# Shaping a minibinder for NapG

The target is the ferredoxin-type protein NapG from Escherichia coli.

Target sequence: SGVRLRPPGAINENAFASACVRCGQCVQACPYDTLKLATLASGLSAGTPYFVARDIPCEMCEDIPCAKVCPSGALDREIESIDDARMGLAVLVDQENCLNFQGLRCDVCYRECPKIDEAITLELERNTRTGKHARFLPTVHSDACTGCGKCEKVCVLEQPAIKVLPLSLAKGELGHHYRFGWLEGNNGKS

Starting minibinder: QSEEEIMKKIAELFQEFLEKYGYQEYDEIKEKFIEFAKENGYEDDIDYLLEEFEKMNLNFHDFLVLSLVFPGNYEKILRILKRLQ

Predicted complex (target, then binder):
């Protein structure tokens, strides 16, 4: 019942189901049981690989065994670095419940990010209503986030405040307001 | 039928759509979902929500995404959407 993400190296979703031969080799190759095959109830997506970040996130294997075994190119065998994967984008969807937006000090998503200080930072913000309290806000940088899901997995809330969305869902005004990329890569204006 | 009940029906349908057809390109997902809803007998429900969201100047695309993130919590979803204006 969570958001489904494609393994590293996946081509664009509009071509993925056509390219995937549903062989299951990527699932067998994953050493962490992250990947599952979609059931027959998934229609056109039946038999294709996915993972759910809150369940078992991607471990960002350097050798990328899931992509290397793909026979059809639905997962790009030529991906050179796991750091180039774009499985999705972590977004801070629940600022109301995030402990840091409440003025507490939590750093679990930050500490557990494999690309700490590149894909995720803690940014200081003074409380604009009162001007008296500083908050350290988790901020995701879209140019470095691979979408692995470790941040979502480790969030201490029962419903995580940070979630990984497919890039197709993360675009637009919602993505802009979800506290990612706004310090540097966000066109440089205000 | 209340607005919340209609939102629930449409949100559940959106989850079904994504499970069956996967995640489309951002620019196409709303229109393809609306077409799916009409083909499956939800035309009145989807038209109602589209009209109401237009009146409130709320982004329907963002509603669909938030319905995956906060399932069943439509008060919170609407609150977030209103703040994003």
């Amino acid at each position: 019942s969570g958001v489904r993400l494609r393994p590293p190296g996946a081509i664009n979703e509009n071509a993925f189901a056509s390219a995937c031969v549903r062989c299951g080799q990527c699932v067998q190759a994953c050493p962490y049981d992250t990947l599952k095959l979609a059931t027959l109830a998934s229609g056109l997506s039946a038999g294709t690989p996915y993972f759910v970040a809150r369940d078992i996130p991607c471990e960002m294997c350097e050798d990328i065994p899931c992509a290397k075994v793909c026979p059809s190119g639905a997962l790009d065998r030529e991906i050179e670095s796991i750091d180039d994967a774009r499985m999705g984008l972590a977004v801070l969807v629940d600022q109301e419940n995030c402990l840091n937006f409440q003025g507490l000090r939590c750093d679990v998503c930050y500490r557990e990010c494999p690309k700490i200080d590149e894909a995720i930072t803690l940014e200081l913000e003074r409380n604009t209503r009162t001007g008296k309290h500083a908050r350290f806000l988790p901020t995701v940088h879209s140019d470095a986030c691979t979408g692995c899901g470790k941040c979502e997995k480790v969030c201490v809330l029962e419903q995580p405040a940070i979630k990984v969305l497919p890039l197709s869902l993360a675009k637009g005004e919602l993505g802009h307001h979800y506290r990612f990329g706004w310090l540097e890569g966000n066109n440089g204006k205000s | 039928q209340s607005e919340e009940e209609i939102m629930k029906k449409i949100a559940e349908l959106f989850q079904e759509f994504l499970e069956k057809y996967g995640y489309q390109e951002y620019d196409e997902i709303k229109e393809k979902f609306i077409e799916f809803a009409k083909e499956n007998g939800y035309e009145d429900d989807i038209d109602y929500l589209l009209e109401e969201f237009e009146k409130m100047n709320l982004n329907f695309h963002d509603f669909l995404v938030l319905s995956l993130v906060f399932p069943g919590n439509y008060e919170k979803i609407l609150r977030i959407l209103k703040r994003l204006q």

All structures and outcomes here are computed by a model, not measured.

## Helix 1 and the loops

Problem 1: The starting design is the reference until another outranks it. What happens with binder substitutions Lys20 to Trp, Glu25 to His, Tyr26 to Leu and Ile80 to Ala?

Solution: The design ranks worse. Trp20 keeps a backbone hydrogen bond to target Leu44 but loses the one to Ser45 and the packing against Ser42. The binder shifts, and new contacts around target Glu13 and Asn14 apparently fail to compensate.

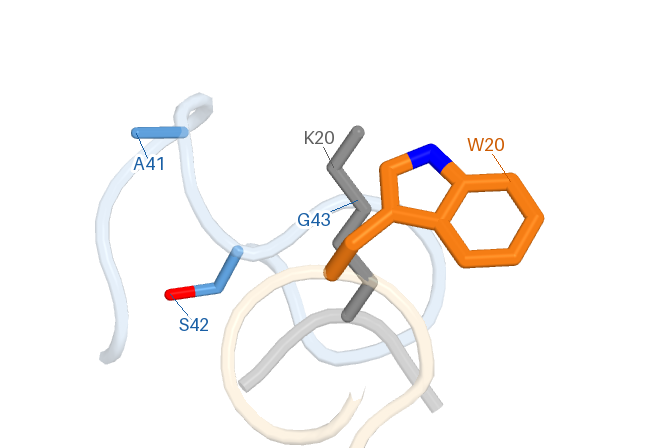
Lys20 to Trp, with the old side chain gray, the new one orange, and target Ala41, Ser42 and Gly43 blue. Only one of the repeated predictions is pictured each time, with dashes for its possible hydrogen bonds; the discussion ignores those that don't recur across predictions.

Problem 2: How do Tyr23 to Met, Val69 to Tyr, Phe70 to Asn and Lys76 to Arg fare?

Solution: They probably rank worse. Tyr69 reaches more of NapG, but Met23 lacks tyrosine's hydrogen bond to the target's Arg4 backbone, and Asn70 leaves target Asp94. Losing the original rings may outweigh adding one.

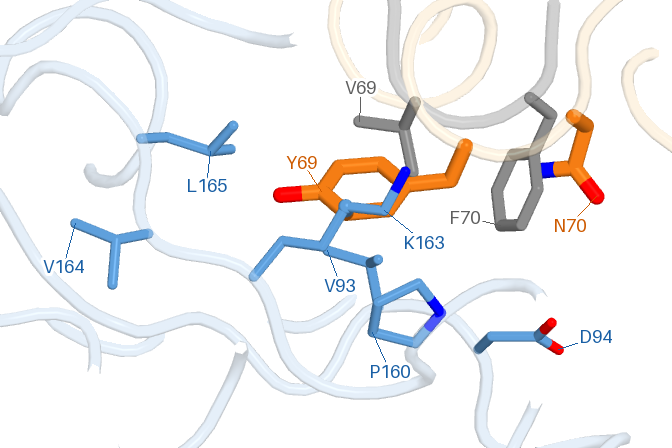
Val69 to Tyr and Phe70 to Asn, with target Val93, Asp94 and Lys163.

Problem 3: What about Tyr23 to Asp, Gln24 to Glu, Asp62 to Leu and Val69 to Ile?

Solution: By the model, binding is far less likely. The binder cannot be placed reliably, leaving no new contacts to read. Tyr23 in the reference rests against target Pro166 and Leu169, a nonpolar surface that plausibly suits aspartate poorly.

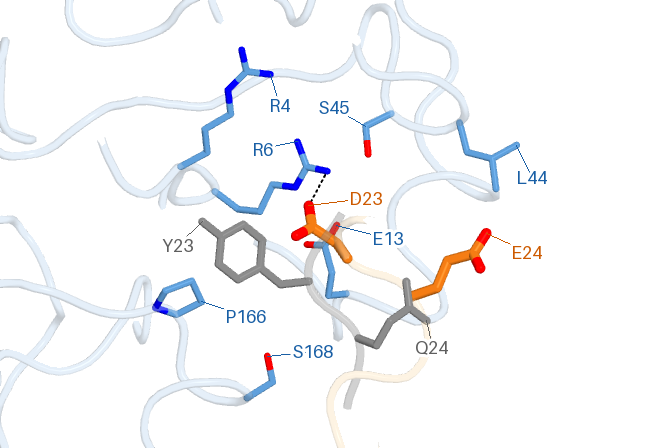
Tyr23 to Asp and Gln24 to Glu, with target Arg4, Glu13 and Pro166.

Problem 4: Where do Lys20 to Ser, Asp62 to Trp and Leu68 to Val leave the design?

Solution: It ranks worse. Ser20 preserves the backbone bonds, and Trp62 replaces a like-charge encounter with target Glu173 by a hydrogen bond. Both look reasonable, so the cost may lie in binder Gln24 and Tyr26 letting go of target Ser168.

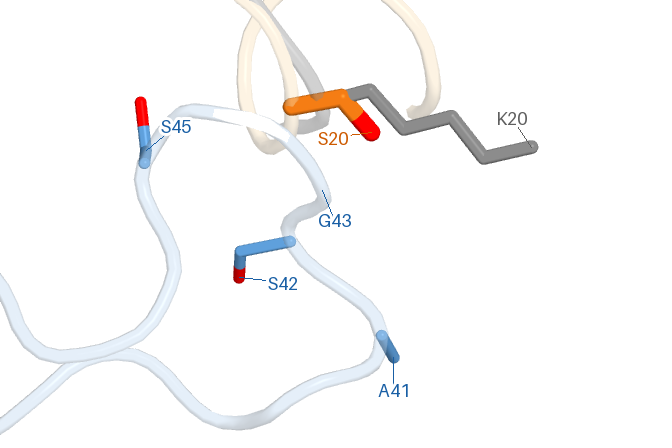
Lys20 to Ser, with target Ser42 and Ser45.

Problem 5: What do Lys20 to Met and Lys76 to Tyr do?

Solution: The ranking hardly moves. Met20 keeps the bonds to target Leu44 and Ser45, which use only backbone atoms. Tyr76 trades salt bridges with target Asp94 and Glu96 for hydrogen bonds, suggesting that a neutral donor can serve here.

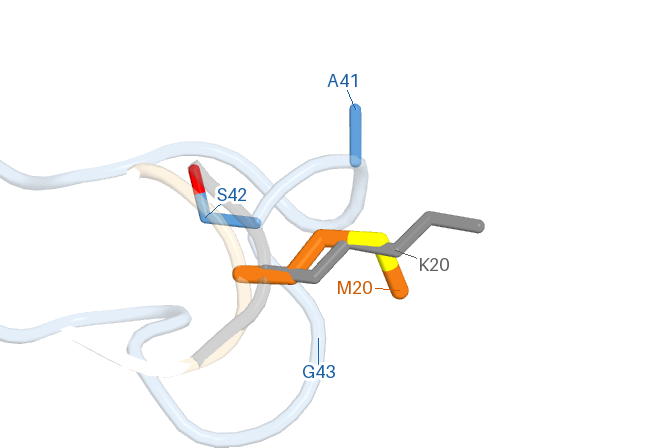
Lys20 to Met, with target Ala41, Ser42 and Gly43.

## Helix 4 and the loop beyond it

Problem 6: How do Val69 to Ala and Phe70 to Tyr compare with the reference?

Solution: The pair ranks better and is carried into the new reference. Ala69 touches target Lys163 as well as Val93. Tyr70 keeps the ring against target Asp94, adds a hydrogen bond to it and reaches Gln159. A hydroxyl plausibly suits this polar patch, though neither substitution is tested alone.

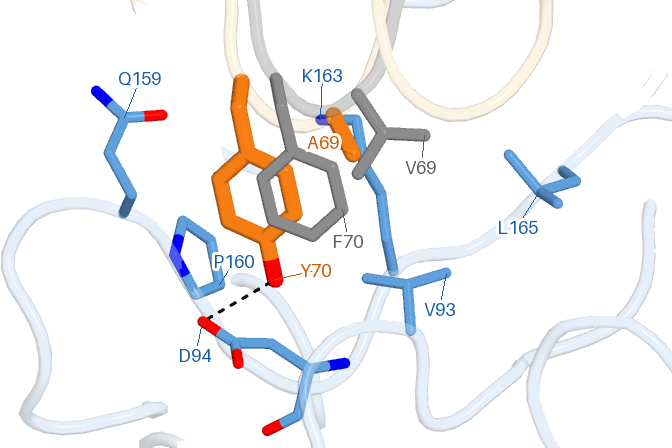
Phe70 to Tyr and Val69 to Ala, with target Val93, Asp94, Gln159 and Lys163.

Problem 7: What follows from Glu51 to Lys, Met56 to Lys and Ala69 to Val?

Solution: Binding is about as likely, by the model. Positions 51 and 56 make no lasting target contact before or after. Val69, like alanine, lies against target Lys163, so either small side chain seems acceptable.

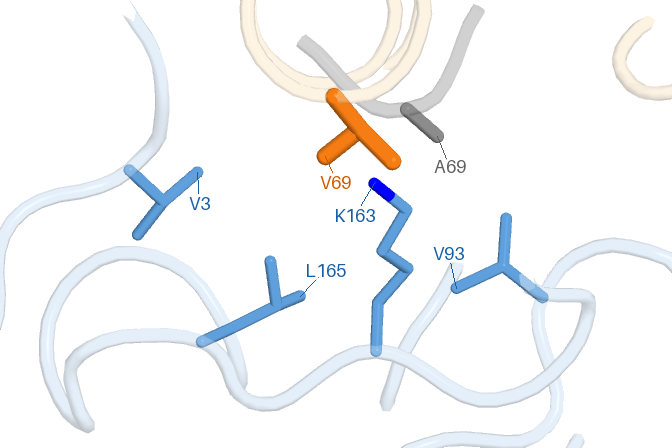
Ala69 to Val, with target Val93 and Lys163.

Problem 8: What is the effect of Gln24 to Met and Val65 to Ile?

Solution: The design roughly ties with the reference. Position 24 still only grazes NapG. Ile65 extends valine's contact with target Leu165 to Leu169, Leu174 and Tyr178, but binder Ile29 loses target Leu169, perhaps cancelling the gain.

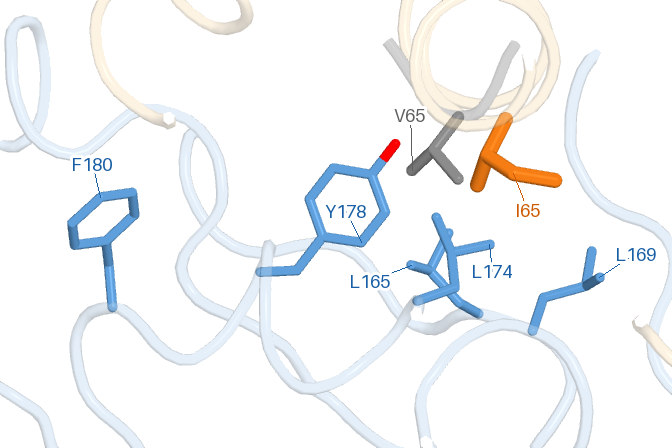
Val65 to Ile, with target Leu165, Leu169, Leu174 and Tyr178.

Problem 9: How does the model judge Gln24 to Glu, Ala69 to Val and Tyr70 to Phe?

Solution: It ranks them about level with the reference. Phe70 cannot hydrogen bond to target Asp94, while Glu24 gains a bond to the target's Glu13 backbone. That may offset the reversal of trial 6.

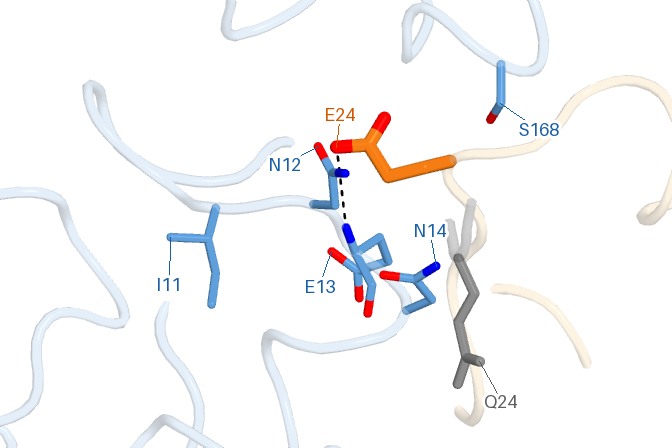
Gln24 to Glu, with the old binder overlaid on the new pose, and target Asn12 and Glu13.

## Helix 5 and the acidic patch

Problem 10: What comes of Tyr21 to Asn, Glu25 to Ser, Asp62 to Ile and Lys76 to Asn?

Solution: The rank is essentially unchanged. Asn76 gives up the salt bridge to target Asp94 and Ser25 leaves target Glu13, while Ile62 finds target His177. The bridge appears dispensable in this combination.

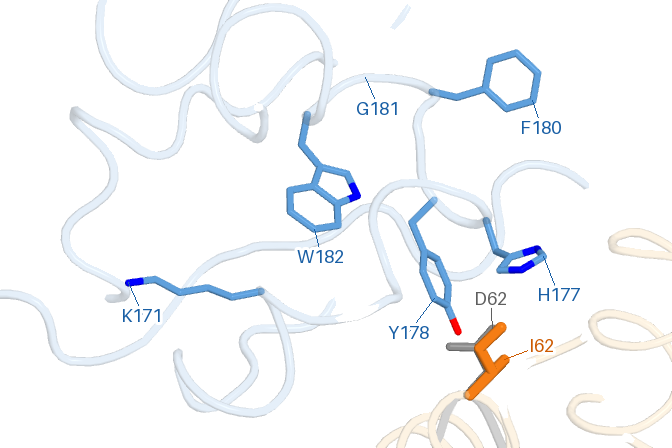
Asp62 to Ile, with target His177 and Tyr178.

Problem 11: What about Glu19 to Gln, Lys30 to Phe, Tyr70 to Asn and Lys76 to Arg?

Solution: This trial ranks far worse. Phe30 gains target Leu169 and Arg76 still pairs with target Asp94, but Asn70 loses tyrosine's packing and hydrogen bond. As in trial 2, the missing ring is a suspect, although both trials also contain Arg76.

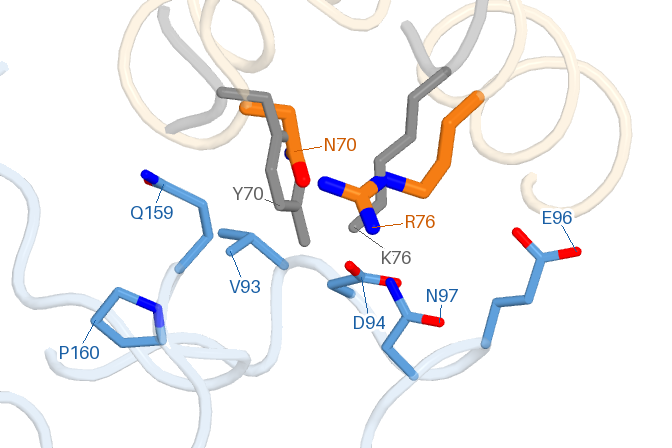
Tyr70 to Asn and Lys76 to Arg, with target Val93, Asp94 and Asn97.

Problem 12: How do Glu25 to Asp and Lys76 to Arg fare?

Solution: The model finds binding less likely. Both charges are preserved: Asp25 moves from target Glu13 to Asn14, and Arg76 keeps the bridge to target Asp94. Binder Ile29 slips off target Leu169, but that also happens in trials that tie, so the contacts offer no clear explanation.

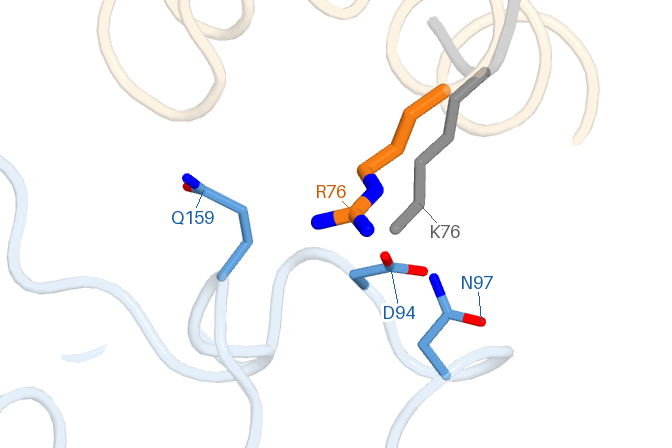
Lys76 to Arg, with target Asp94, Asn97 and Gln159.

## Around NapG's Leu169

Problem 13: What happens with Leu18 to Ile, Gln24 to Met, Ile29 to Leu and Val65 to Ile?

Solution: The design ranks better, and all four enter the reference. Met24 makes a backbone hydrogen bond to target Ser168, and Ile65 nestles among target Leu165, Leu169 and Leu174. Those two substitutions only tie in trial 8, so Ile18, Leu29 or both seem necessary. With Ile18 off the interface and Leu29 just brushing target Leu169, their effect may be to adjust how the binder sits.

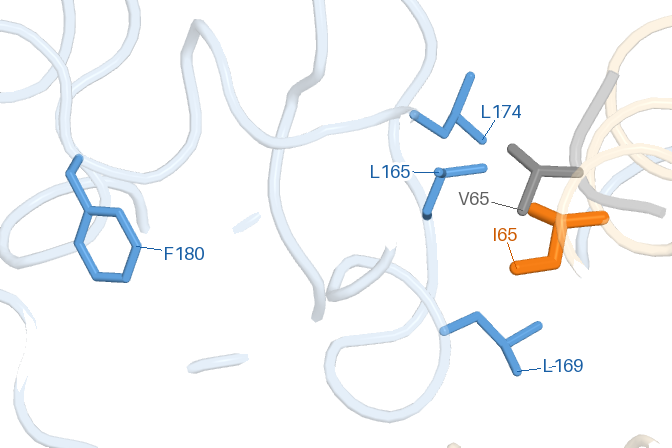
Val65 to Ile, with target Leu165, Leu169 and Leu174.

Problem 14: Where do Met24 to Asn and Ile65 to Trp lead?

Solution: The ranking is far worse, and the model settles on no dependable arrangement. Tryptophan may be too bulky for the target leucines that accommodate isoleucine, though Asn24 could share the blame.

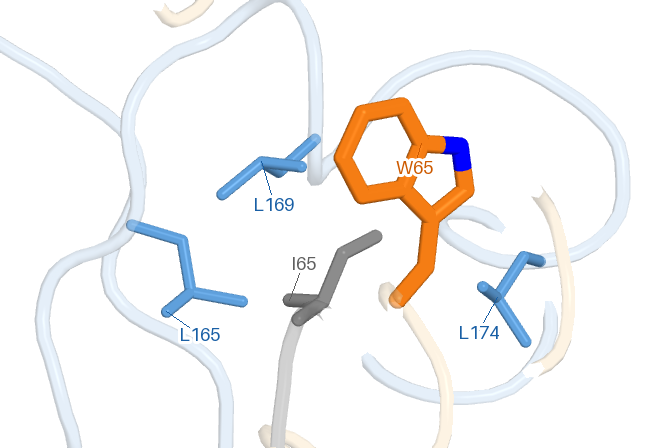
Ile65 to Trp, with target Leu165, Leu169 and Leu174.

## The flanks of the interface

Problem 15: What do Tyr21 to Asn, Asn57 to Gly and Tyr74 to Pro do?

Solution: By the model, this design is more likely to bind, and it becomes the reference. None of the new residues holds a target contact, and Asn21 gives up tyrosine's packing against target Leu44. The binder shifts, however, and its Glu19 gains a salt bridge to target Arg4 and a hydrogen bond to Ser42. Glycine and proline alter backbone preferences, so the benefit may be indirect.

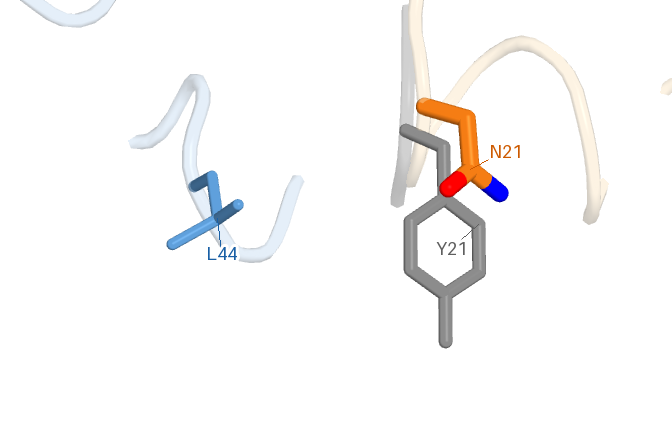
Tyr21 to Asn, with target Leu44.

Problem 16: How do Glu16 to Gln, Tyr23 to Asp, His61 to Trp and Ala69 to Val compare?

Solution: They rank far worse. Asp23 loses the bond to the target's Arg4 backbone and brings negative charge near target Glu13, where repulsion is likely. Trp61 abandons histidine's contacts with target Leu169 and Lys171 for Gly188, and binder Glu19 loses its new partners.

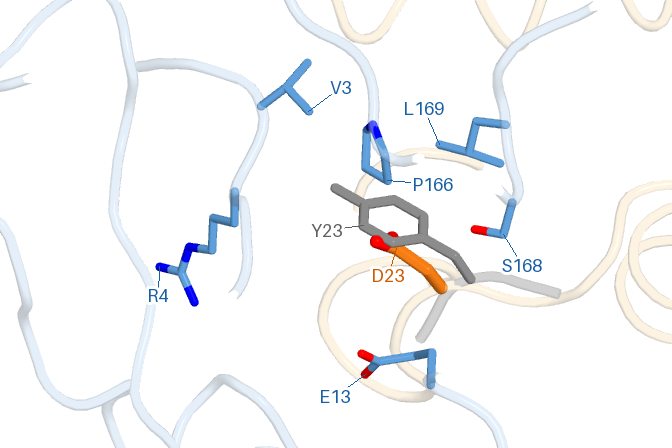
Tyr23 to Asp, with target Arg4, Glu13 and Pro166.

Problem 17: What results from Met24 to Gln, His61 to Ile, Lys76 to Arg and Ile80 to Phe?

Solution: Binding is predicted to be far less likely. Phe80 adds contact with target Val93, but Ile61 cannot reproduce histidine's hydrogen bond to the target's Leu169 backbone. Gln24 loses the bond to target Ser168, and binder Glu19 again disengages. These polar losses may add up.

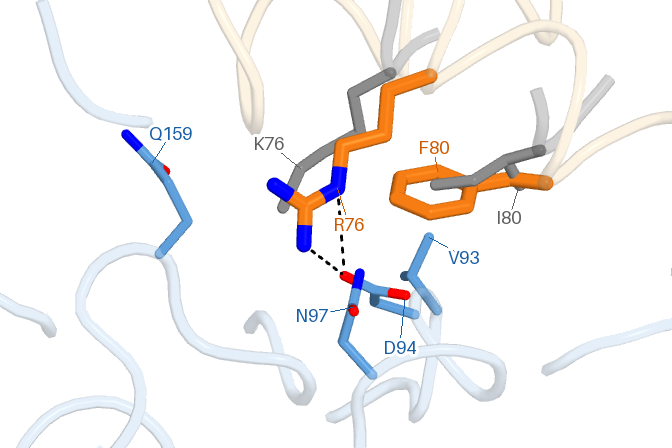
Lys76 to Arg and Ile80 to Phe, with target Val93 and Asp94.

## What NapG wants from a binder

The best design comes from trial 15 and ranks far better than the start. It combines Ile18, Asn21, Met24, Leu29, Gly57, Ile65, Ala69, Tyr70 and Pro74.

Final sequence: QSEEEIMKKIAELFQEFIEKNGYMEYDELKEKFIEFAKENGYEDDIDYLLEEFEKMGLNFHDFLILSLAYPGNPEKILRILKRLQ

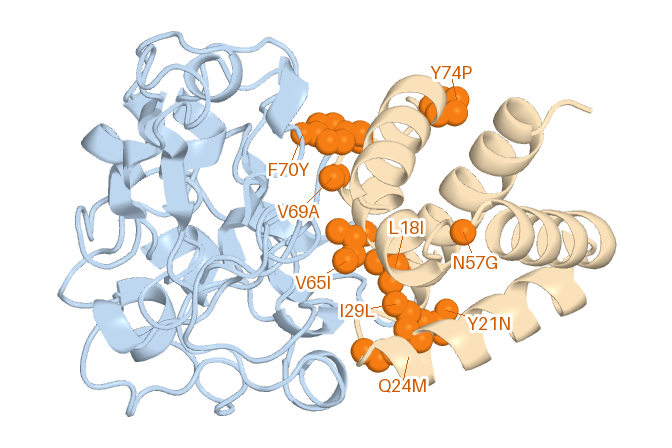
The final complex, with NapG pale blue, the binder pale orange and side chains that differ from the start as orange spheres.

Around NapG's Pro166 and Leu169, the predictions favor nonpolar packing edged with hydrogen bonds. Binder Tyr23 supplies both a ring and a bond to the target's Arg4 backbone, while medium-sized Leu29 and Ile65 on the binder cover target Leu169. Binder His61 and the Met24 backbone add hydrogen bonds nearby.

At NapG's Asp94 and Glu96, the favored design offers hydrogen bond donors and positive charge through Tyr70, Lys76, Arg79 and Arg83, with a small residue at binder position 69 against target Lys163. Elsewhere, binder Glu19 and Asp62 pair with target Arg4 and Lys171, respectively.

The predictions disfavor designs that replace Tyr23 or His61, or that carry Trp65, Asn70 or Arg76. Each of these comes with other substitutions, so they are warnings rather than isolated causes.